The target is MoaD from the archaeon *Methanothrix*, the small subunit of molybdopterin synthase, possibly shown here as one domain of a longer chain. MoaD proteins have a ubiquitin-like fold and carry sulfur on their C-terminal glycine for molybdenum cofactor synthesis.

Target sequence: MRVVVRSFARFREVVGEEAAFDLPEGSTLADLLEEVASAHPGLERVLSELEGAGGIGVTVLLNRRGADPSDLRRTVLEEGDEVAILPPFSGG

The site joins two kinds of surface. One is greasy: F8 and L86 on strands, with P87 and F89 on the loop that follows, near the C-terminus. The other is basic: R6, R10, R12 and R64 place positive charge around that patch. A binder here has to bury the first and answer the second.

The binder is a nanobody, a single antibody domain that usually grips its target through three loops, CDR1, CDR2 and CDR3. Numbering is sequential along each chain shown, not a standard antibody scheme.

Starting binder sequence: EVQLVESGGGLVQAGGSLRLSCVASGITGSLEVVAWYRQPPGNERDWVATIFDDVELYADSVKGRFTVSRDNAKNTLYLQMNSLEPEDTATYYCWDGDREIWGQGTLVTVSS

Structure prediction before any mutation:
Amino acid sequence: MRVVVRSFARFREVVGEEAAFDLPEGSTLADLLEEVASAHPGLERVLSELEGAGGIGVTVLLNRRGADPSDLRRTVLEEGDEVAILPPFSGG
Amino acid sequence: EVQLVESGGGLVQAGGSLRLSCVASGITGSLEVVAWYRQPPGNERDWVATIFDDVELYADSVKGRFTVSRDNAKNTLYLQMNSLEPEDTATYYCWDGDREIWGQGTLVTVSS
Repeated sequence: MRVVVRSFARFREVVGEEAAFDLPEGSTLADLLEEVASAHPGLERVLSELEGAGGIGVTVLLNRRGADPSDLRRTVLEEGDEVAILPPFSGG
Repeated sequence: EVQLVESGGGLVQAGGSLRLSCVASGITGSLEVVAWYRQPPGNERDWVATIFDDVELYADSVKGRFTVSRDNAKNTLYLQMNSLEPEDTATYYCWDGDREIWGQGTLVTVSS
């Protein structure tokens, strides 16, 4: 199945504005993020830096709706899903 | 140097409305990920709303009452605040997520 990842802010420089990923059927949002990190090694460093500032270093949307970080392993993707990667909005 | 300048704050009675503006100056690109935050007196800064592309995100406490929008031609971010409550009293800041800069803030006071 094919999904599209859109990246913003610091993530755009690492992943690119838009990238398509081919995943096995039944893949989760967590599986996708692992594939993105594998394809773009700089992403792990950006996430680590943002996590070091407290909390989760990214906001993830699935089809324009926020994904709960605790549900990434349970969120199953479907053909044509759009995943957005943005800076975190909590705390500030 | 890029600067964000908020305006439109003031004193309003509960149930009233205000519209905040945030104008970006010195920008050489577009505003892509932009947000409103607020800091109640004596408290931490809280996220209010974010806009990117045609997607609007809101904190639960303001859903249905606040609307974020932007005018890219003017590099301006707006926050329409309706049905204001005393708990909405805060200094409101705009934030440019692409450049990670803050405005200086505009004070909103909601009296009961």

Everything below, structures and outcomes alike, is computed; none of it has been measured in an assay.

In the starting model, binder residues V33 (CDR1) and F52 (CDR2) pack on the greasy patch, while W47, T50, L57 and W95 gather around target F89. Binder acids E32, D53 and D54 pair with R12, R6 and R64 respectively. The starting design is the first incumbent.

## Variant 1: D54F

Carrying D54F, the binder is predicted to bind the target less readily. Position 54 is in CDR2, where the incumbent's aspartate forms a salt bridge with target R64. The model of the variant is too uncertain to assign F54 any contact. A plausible reason is charge: phenylalanine is neutral and cannot replace the acid's pairing with an arginine. The starting design remains the incumbent.

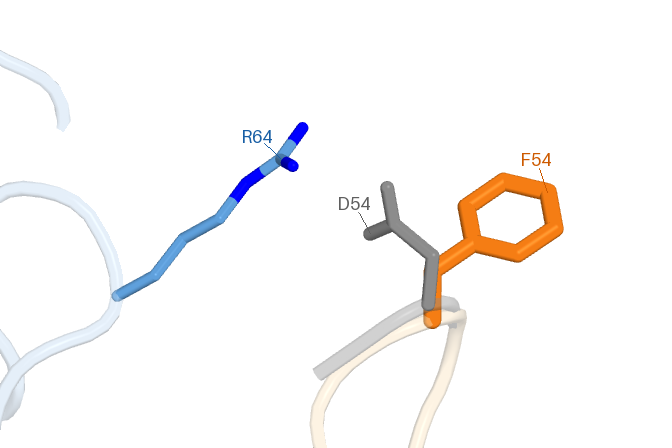
Close-up of D54F near target R64, with the old side chain in gray, the new one in orange and the target in blue. The close-ups each come from a single predicted structure, whose polar contacts are dashed; the discussion ignores those that don't recur across predictions.

## Variant 2: S30D with G97F

Together, S30D and G97F seem to enhance predicted affinity. S30, in CDR1, has no steady contact with the target, and neither does D30. The visible change is in CDR3: G97 only grazes target A9 and P87, whereas F97 packs against P87 and F89. The likely reason is that a large aromatic ring covers greasy surface that glycine, with no side chain, leaves open. Still, the substitutions arrive together, so this comparison cannot divide the credit between them. Both are carried forward in the new incumbent.

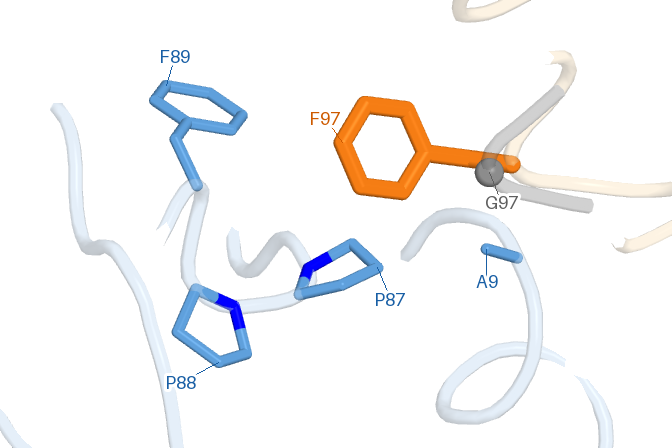
Close-up of G97F beside target residues A9, P87, P88 and F89.

## Variant 3: V33P

Upon V33P, the complex is predicted to form more readily. Position 33 is in CDR1, against the greasy patch. Valine packs on target F8 and L86 in the incumbent, and proline, also small and nonpolar, keeps both contacts. The differences lie elsewhere: the side chain of binder D98 gains a hydrogen bond to the backbone of target A9, while E32 loses its salt bridge with R12. With one polar link gained and another lost, the contacts alone do not explain the improvement. P33 joins D30 and F97 in the incumbent.

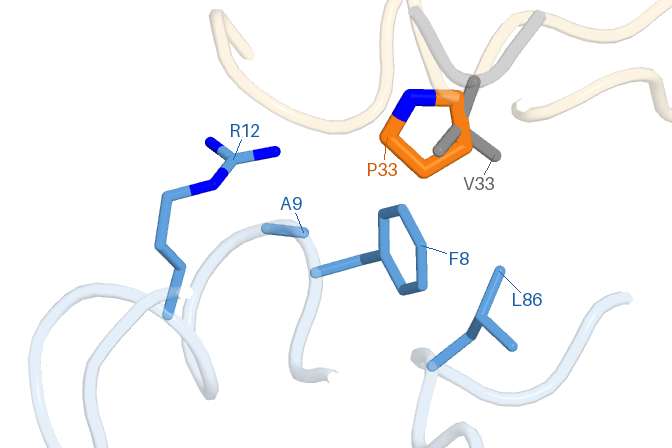
Close-up of V33P with target residues F8, A9, R12 and L86.

## Variant 4: F52V

F52V — predicted call: better. This CDR2 residue faces the same greasy patch. The incumbent's phenylalanine packs on F8, L61 and L86; the smaller valine keeps F8 and L86 but gives up L61. In exchange, contacts appear around it: binder E32 packs on F8, the backbone of D53 hydrogen-bonds to R64, and W102, just after CDR3, packs on G92. One inference is that a smaller side chain here lets neighboring parts of the binder settle closer to the target. V52 is carried forward.

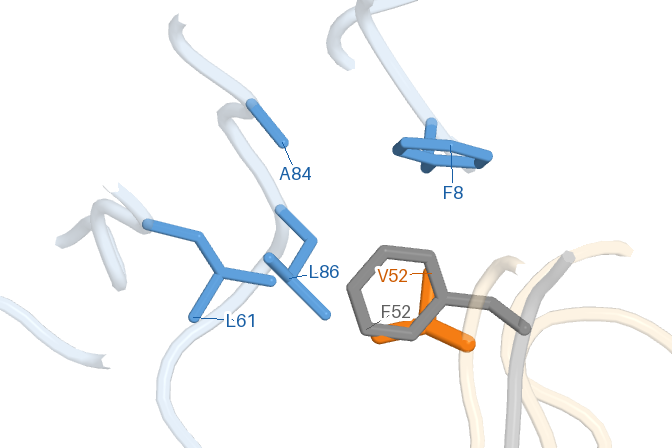
Close-up of F52V with target residues F8, L61, A84 and L86.

## Variant 5: V52L

With V52L in place, the binder is predicted to bind the target far less readily. Leucine is as greasy as valine but larger, and it packs only on F8, where V52 reaches both F8 and L86. D54 gains a salt bridge with R64, yet the E32 packing on F8, the D53 backbone hydrogen bond to R64 and the W102 packing on G92 all disappear. Since polarity barely changes, size is the likelier problem: this spot seems to have little room beyond valine. The incumbent keeps V52.

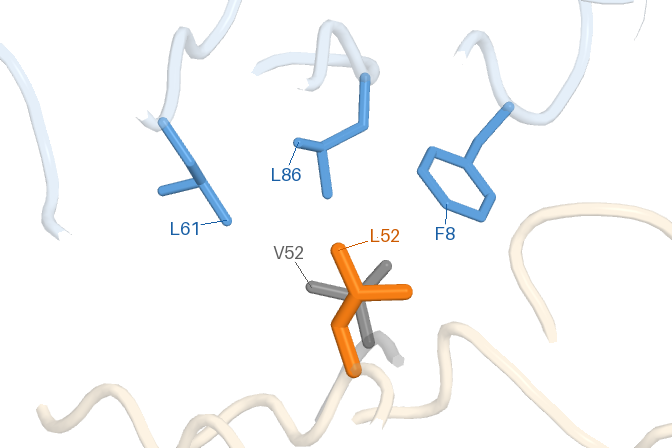
Close-up of V52L with target residues F8, L61 and L86.

## Variant 6: F97A

F97A seems to diminish predicted affinity by a large margin. In the incumbent, this CDR3 phenylalanine packs on P87 and F89; alanine merely brushes A9 and P87. The surroundings rearrange. A35 and W95 now pack on F89, and R45 gains a backbone-to-backbone hydrogen bond with G92, but P33 loses L86, and both Y37 and L57 lose F89. The new contacts apparently do not make up for the missing aromatic bulk. F97 stays.

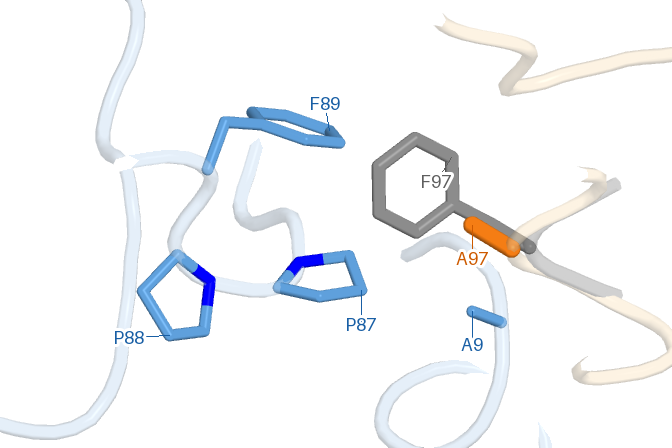
Close-up of F97A with target residues A9, P87, P88 and F89.

## Variant 7: L57G

Upon L57G, the complex is predicted to form far less readily. L57 sits near the end of CDR2 and packs on target L61 and F89. Glycine has no side chain with which to cover either one, and the variant's model is too unsure to show what the position does instead. Loss of greasy contact is the simplest inference. The incumbent is unchanged.

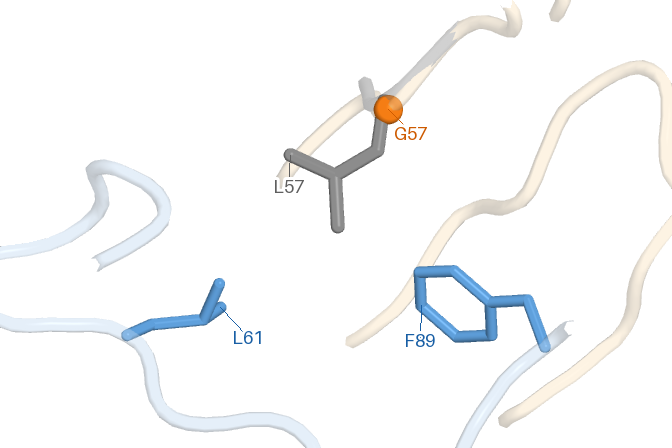
Close-up of L57G, with the variant laid onto the earlier design's pose, and target residues L61 and F89.

## Variant 8: D53E

D53E — predicted call: no difference. In the incumbent, D53 of CDR2 forms salt bridges with R6 and R64, and its backbone hydrogen-bonds to R64. In the variant's model, E53 packs on F8 and shows none of those polar links. Such a loss might be expected to cost something, so the contacts do not account for the even result. Glutamate does keep the negative charge near two arginines, which may be part of the answer. With no gain to carry forward, D53 remains.

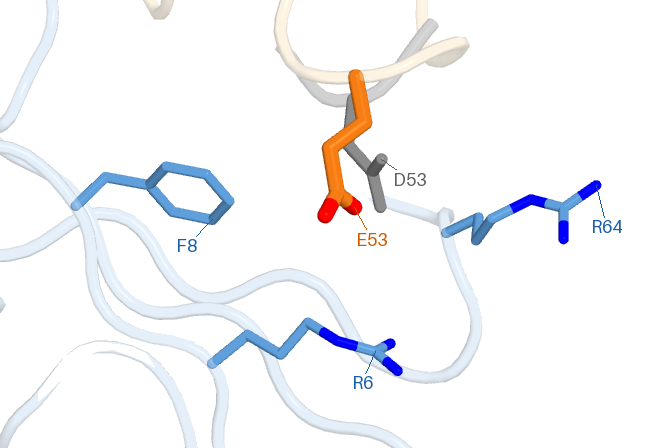
Close-up of D53E with target residues R6, F8 and R64.

## Variant 9: D98F

Carrying D98F, the binder is predicted to bind the target far less readily. D98, in CDR3, does two jobs in the incumbent: its side chain hydrogen-bonds to the backbone of A9 and forms a salt bridge with R12. No dependable placement emerges for F98. Phenylalanine has neither the charge nor the polar group to do either job, which probably explains much of the loss. The incumbent keeps D98, right next to the aromatic F97.

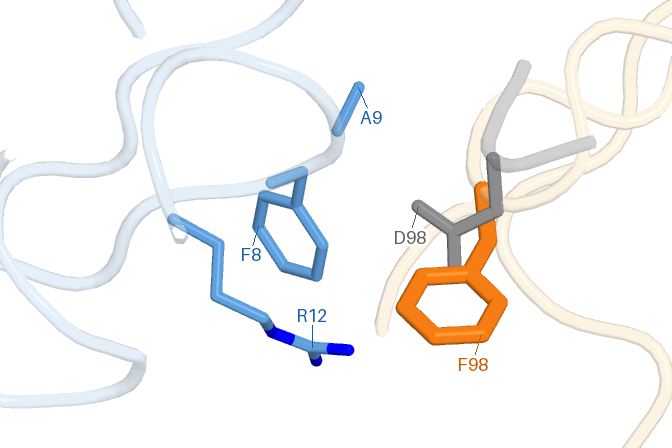
Close-up of D98F with target residues F8, A9 and R12.

## Variant 10: V55D with L57F

The pair V55D and L57F seems to diminish predicted affinity severely. Both positions are in CDR2. V55 packs on L61 and on R64, and L57 packs on L61 and F89. Neither replacement can be placed reliably in the variant's model. V55D puts a charge beside greasy L61, though it also brings an acid near R64; L57F keeps the greasy character but adds size. Either could be at fault, and this variant cannot say which. Neither substitution is kept.

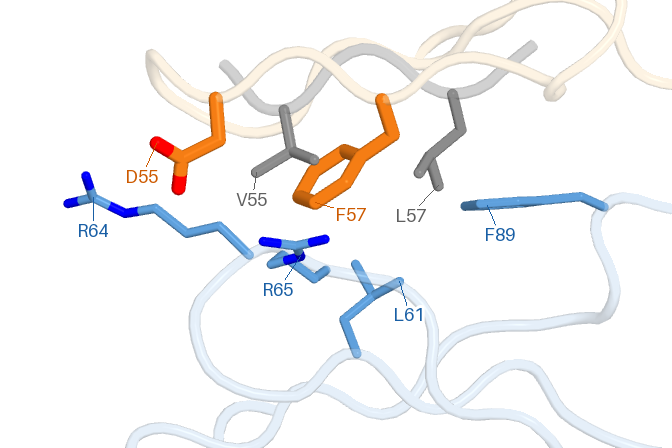
Close-up of L57F and V55D with target residues L61, R64, R65 and F89.

## Variant 11: L57W

Upon L57W, the complex is predicted to form far less readily. The incumbent's leucine packs on L61 and F89. Tryptophan is greasy too, but much larger, and the model offers no trustworthy position for it. Bulk is the probable difficulty, just as missing bulk is for glycine at this position. L57 stays.

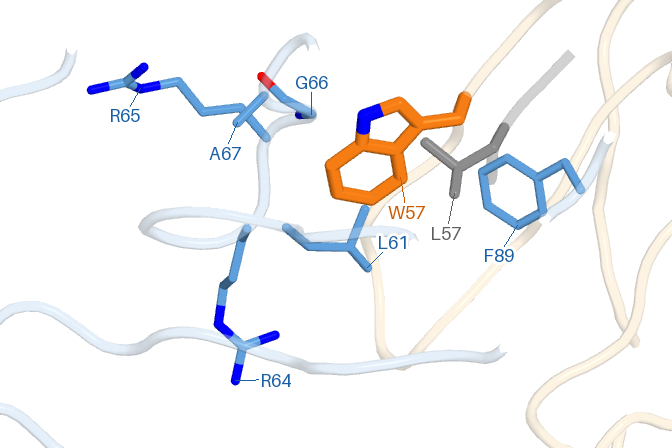
Close-up of L57W with target residues L61, R64, R65, G66, A67 and F89.

## Variant 12: V55R

V55R — predicted call: worse. V55 packs on L61 and R64, while R55 makes only glancing contact with L61, L62 and N63. Elsewhere, Y37 no longer packs on F89, the D53 backbone loses its hydrogen bond to R64, and W102 comes away from G92. An added positive charge beside R64 is likely to be repelled, in keeping with these losses. The incumbent keeps valine.

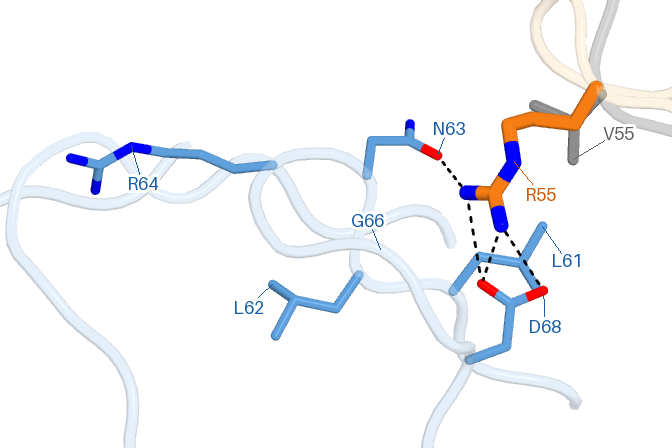
Close-up of V55R with target residues L61, L62, N63, R64, G66 and D68.

## Variant 13: F97G

With F97G, the binder is predicted to bind the target far less readily. This restores the starting design's glycine at position 97 while leaving the other carried substitutions in place. The packing on P87 and F89 shrinks to a light touch on A9. Y37 loses both its packing on F89 and its side-chain hydrogen bond to that residue's backbone, and D98 loses its hydrogen bond to the backbone of A9. This isolates the value of F97 in the present incumbent: the aromatic ring appears to matter greatly. What D30 adds remains unresolved.

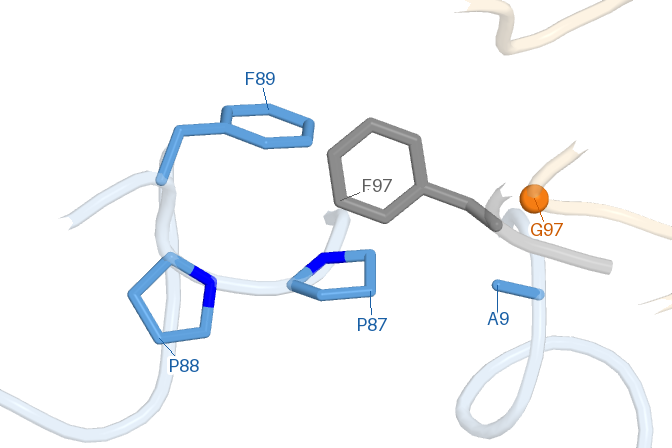
Close-up of F97G with target residues A9, P87, P88 and F89.

## Variant 14: E32D

E32D seems to enhance predicted affinity. E32, in CDR1, packs on F8 in the incumbent; D32 has only a faint contact with F8 and R12. The acid is one carbon shorter but carries the same charge. Less contact alongside a better prediction is a puzzle that the contacts do not solve. D32 is carried forward, joining D30, P33, V52 and F97 in the new incumbent.

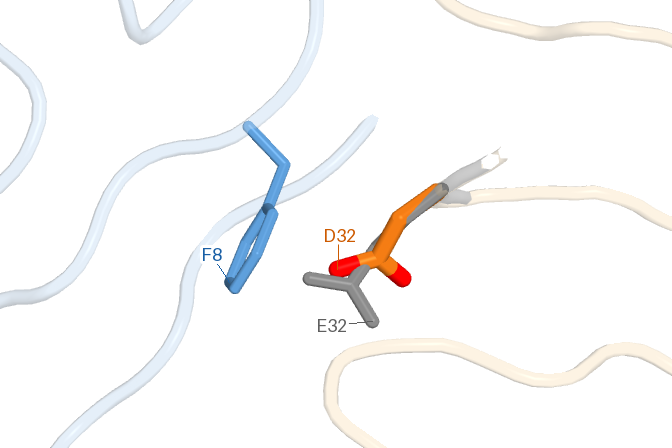
Close-up of E32D with target residue F8.

## Variant 15: D53L

Upon D53L, the complex is predicted to form less readily. The incumbent's D53 forms salt bridges with R6 and R64, packs on F8, and hydrogen-bonds to R64 through its backbone. L53 still packs on R6 and F8, but every polar link is gone. The likely reason is the lost negative charge between two arginines, which greasy contact does not replace. D53 stays.

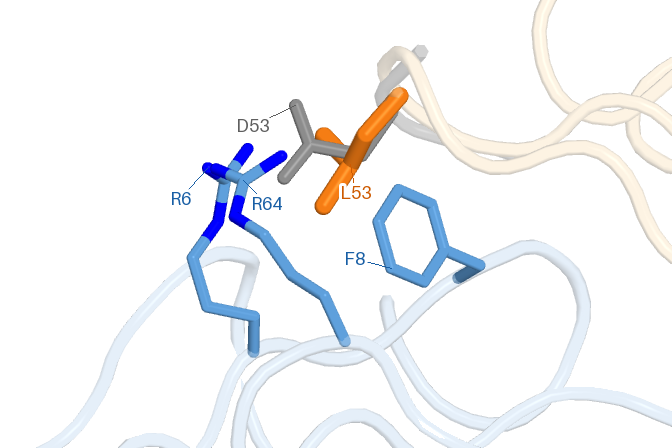
Close-up of D53L with target residues R6, F8 and R64.

## Variant 16: D53E with F97A

D53E with F97A — predicted call: far worse. E53 keeps the salt bridge with R6 and the packing on F8, but loses both links to R64. A97 barely reaches A9 and P87, where F97 packs on P87 and F89. E100 gains packing on R10, while P33 loses L86, L57 loses F89, and D98 loses its hydrogen bond to A9. On an earlier incumbent, D53E alone is neutral and F97A alone is very costly, so the missing ring is the likelier cause, though this pair does not prove it. The incumbent stands.

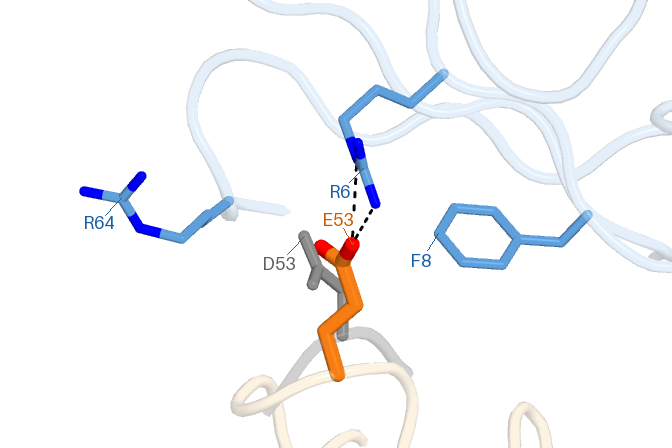
Close-up of D53E with target residues R6, F8 and R64.

## Variant 17: P33M

Carrying P33M, the binder is predicted to bind the target less readily. P33 packs on F8 and L86. The longer, flexible methionine reaches L86, P87 and F89 but leaves F8. D53 also loses its salt bridge and backbone hydrogen bond to R64, and V55 loses L61. A plausible inference is that the larger side chain disturbs neighboring CDR2 contacts. P33 is retained.

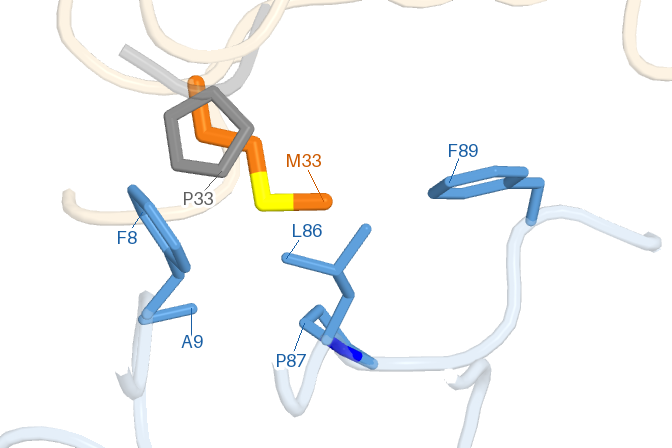
Close-up of P33M with target residues F8, A9, L86, P87 and F89.

## The final design

The last incumbent is the best design overall, and it is predicted to bind far better than the start. It carries S30D, E32D, V33P, F52V and G97F.

Final binder sequence: EVQLVESGGGLVQAGGSLRLSCVASGITGDLDPVAWYRQPPGNERDWVATIVDDVELYADSVKGRFTVSRDNAKNTLYLQMNSLEPEDTATYYCWDFDREIWGQGTLVTVSS

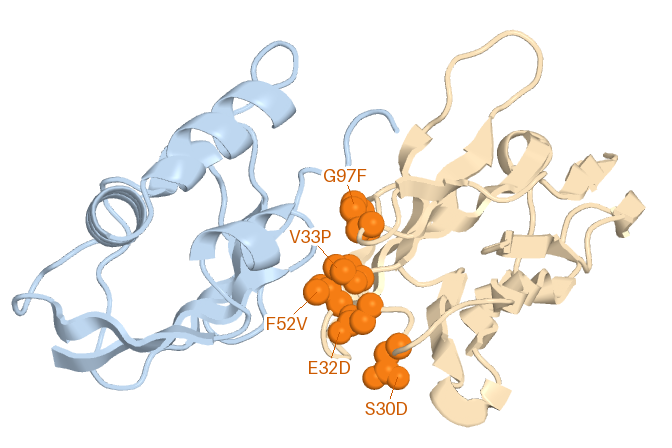
The whole final complex, with the target in pale blue, the binder in pale orange, and the side chains that differ from the start as orange spheres.

## What this target wants from a binder

The predictions favor a compact greasy core framed by well-placed acids. At the center, positions 33 and 52 face F8 and L86 and favor small, nonpolar side chains: proline over valine or methionine at 33, and valine over phenylalanine or leucine at 52. Position 97 calls for a large aromatic to cover P87 and F89; alanine and glycine there are predicted to be very costly. Position 57 favors leucine against L61 and F89, with glycine too small and tryptophan apparently too large. Phenylalanine there is tested only alongside V55D, so its own effect is unknown.

Around that core, the arginines reward negative charge. Position 53 favors an acid near R6 and R64: aspartate and glutamate are predicted to be about equal when exchanged alone, and leucine is worse. Position 98 favors aspartate, which serves both R12 and the backbone of A9. Position 32 favors aspartate over glutamate, for reasons the contacts leave open, and position 54 favors aspartate over phenylalanine, at least in the starting design. At position 55, valine is preferred to arginine, which brings like charge toward R64.

The predictions therefore advise against trading these acids for greasy residues, placing positive charge beside R64, or enlarging side chains in the tight center. They also caution against judging by contacts alone, since E32D improves the prediction while touching the target less.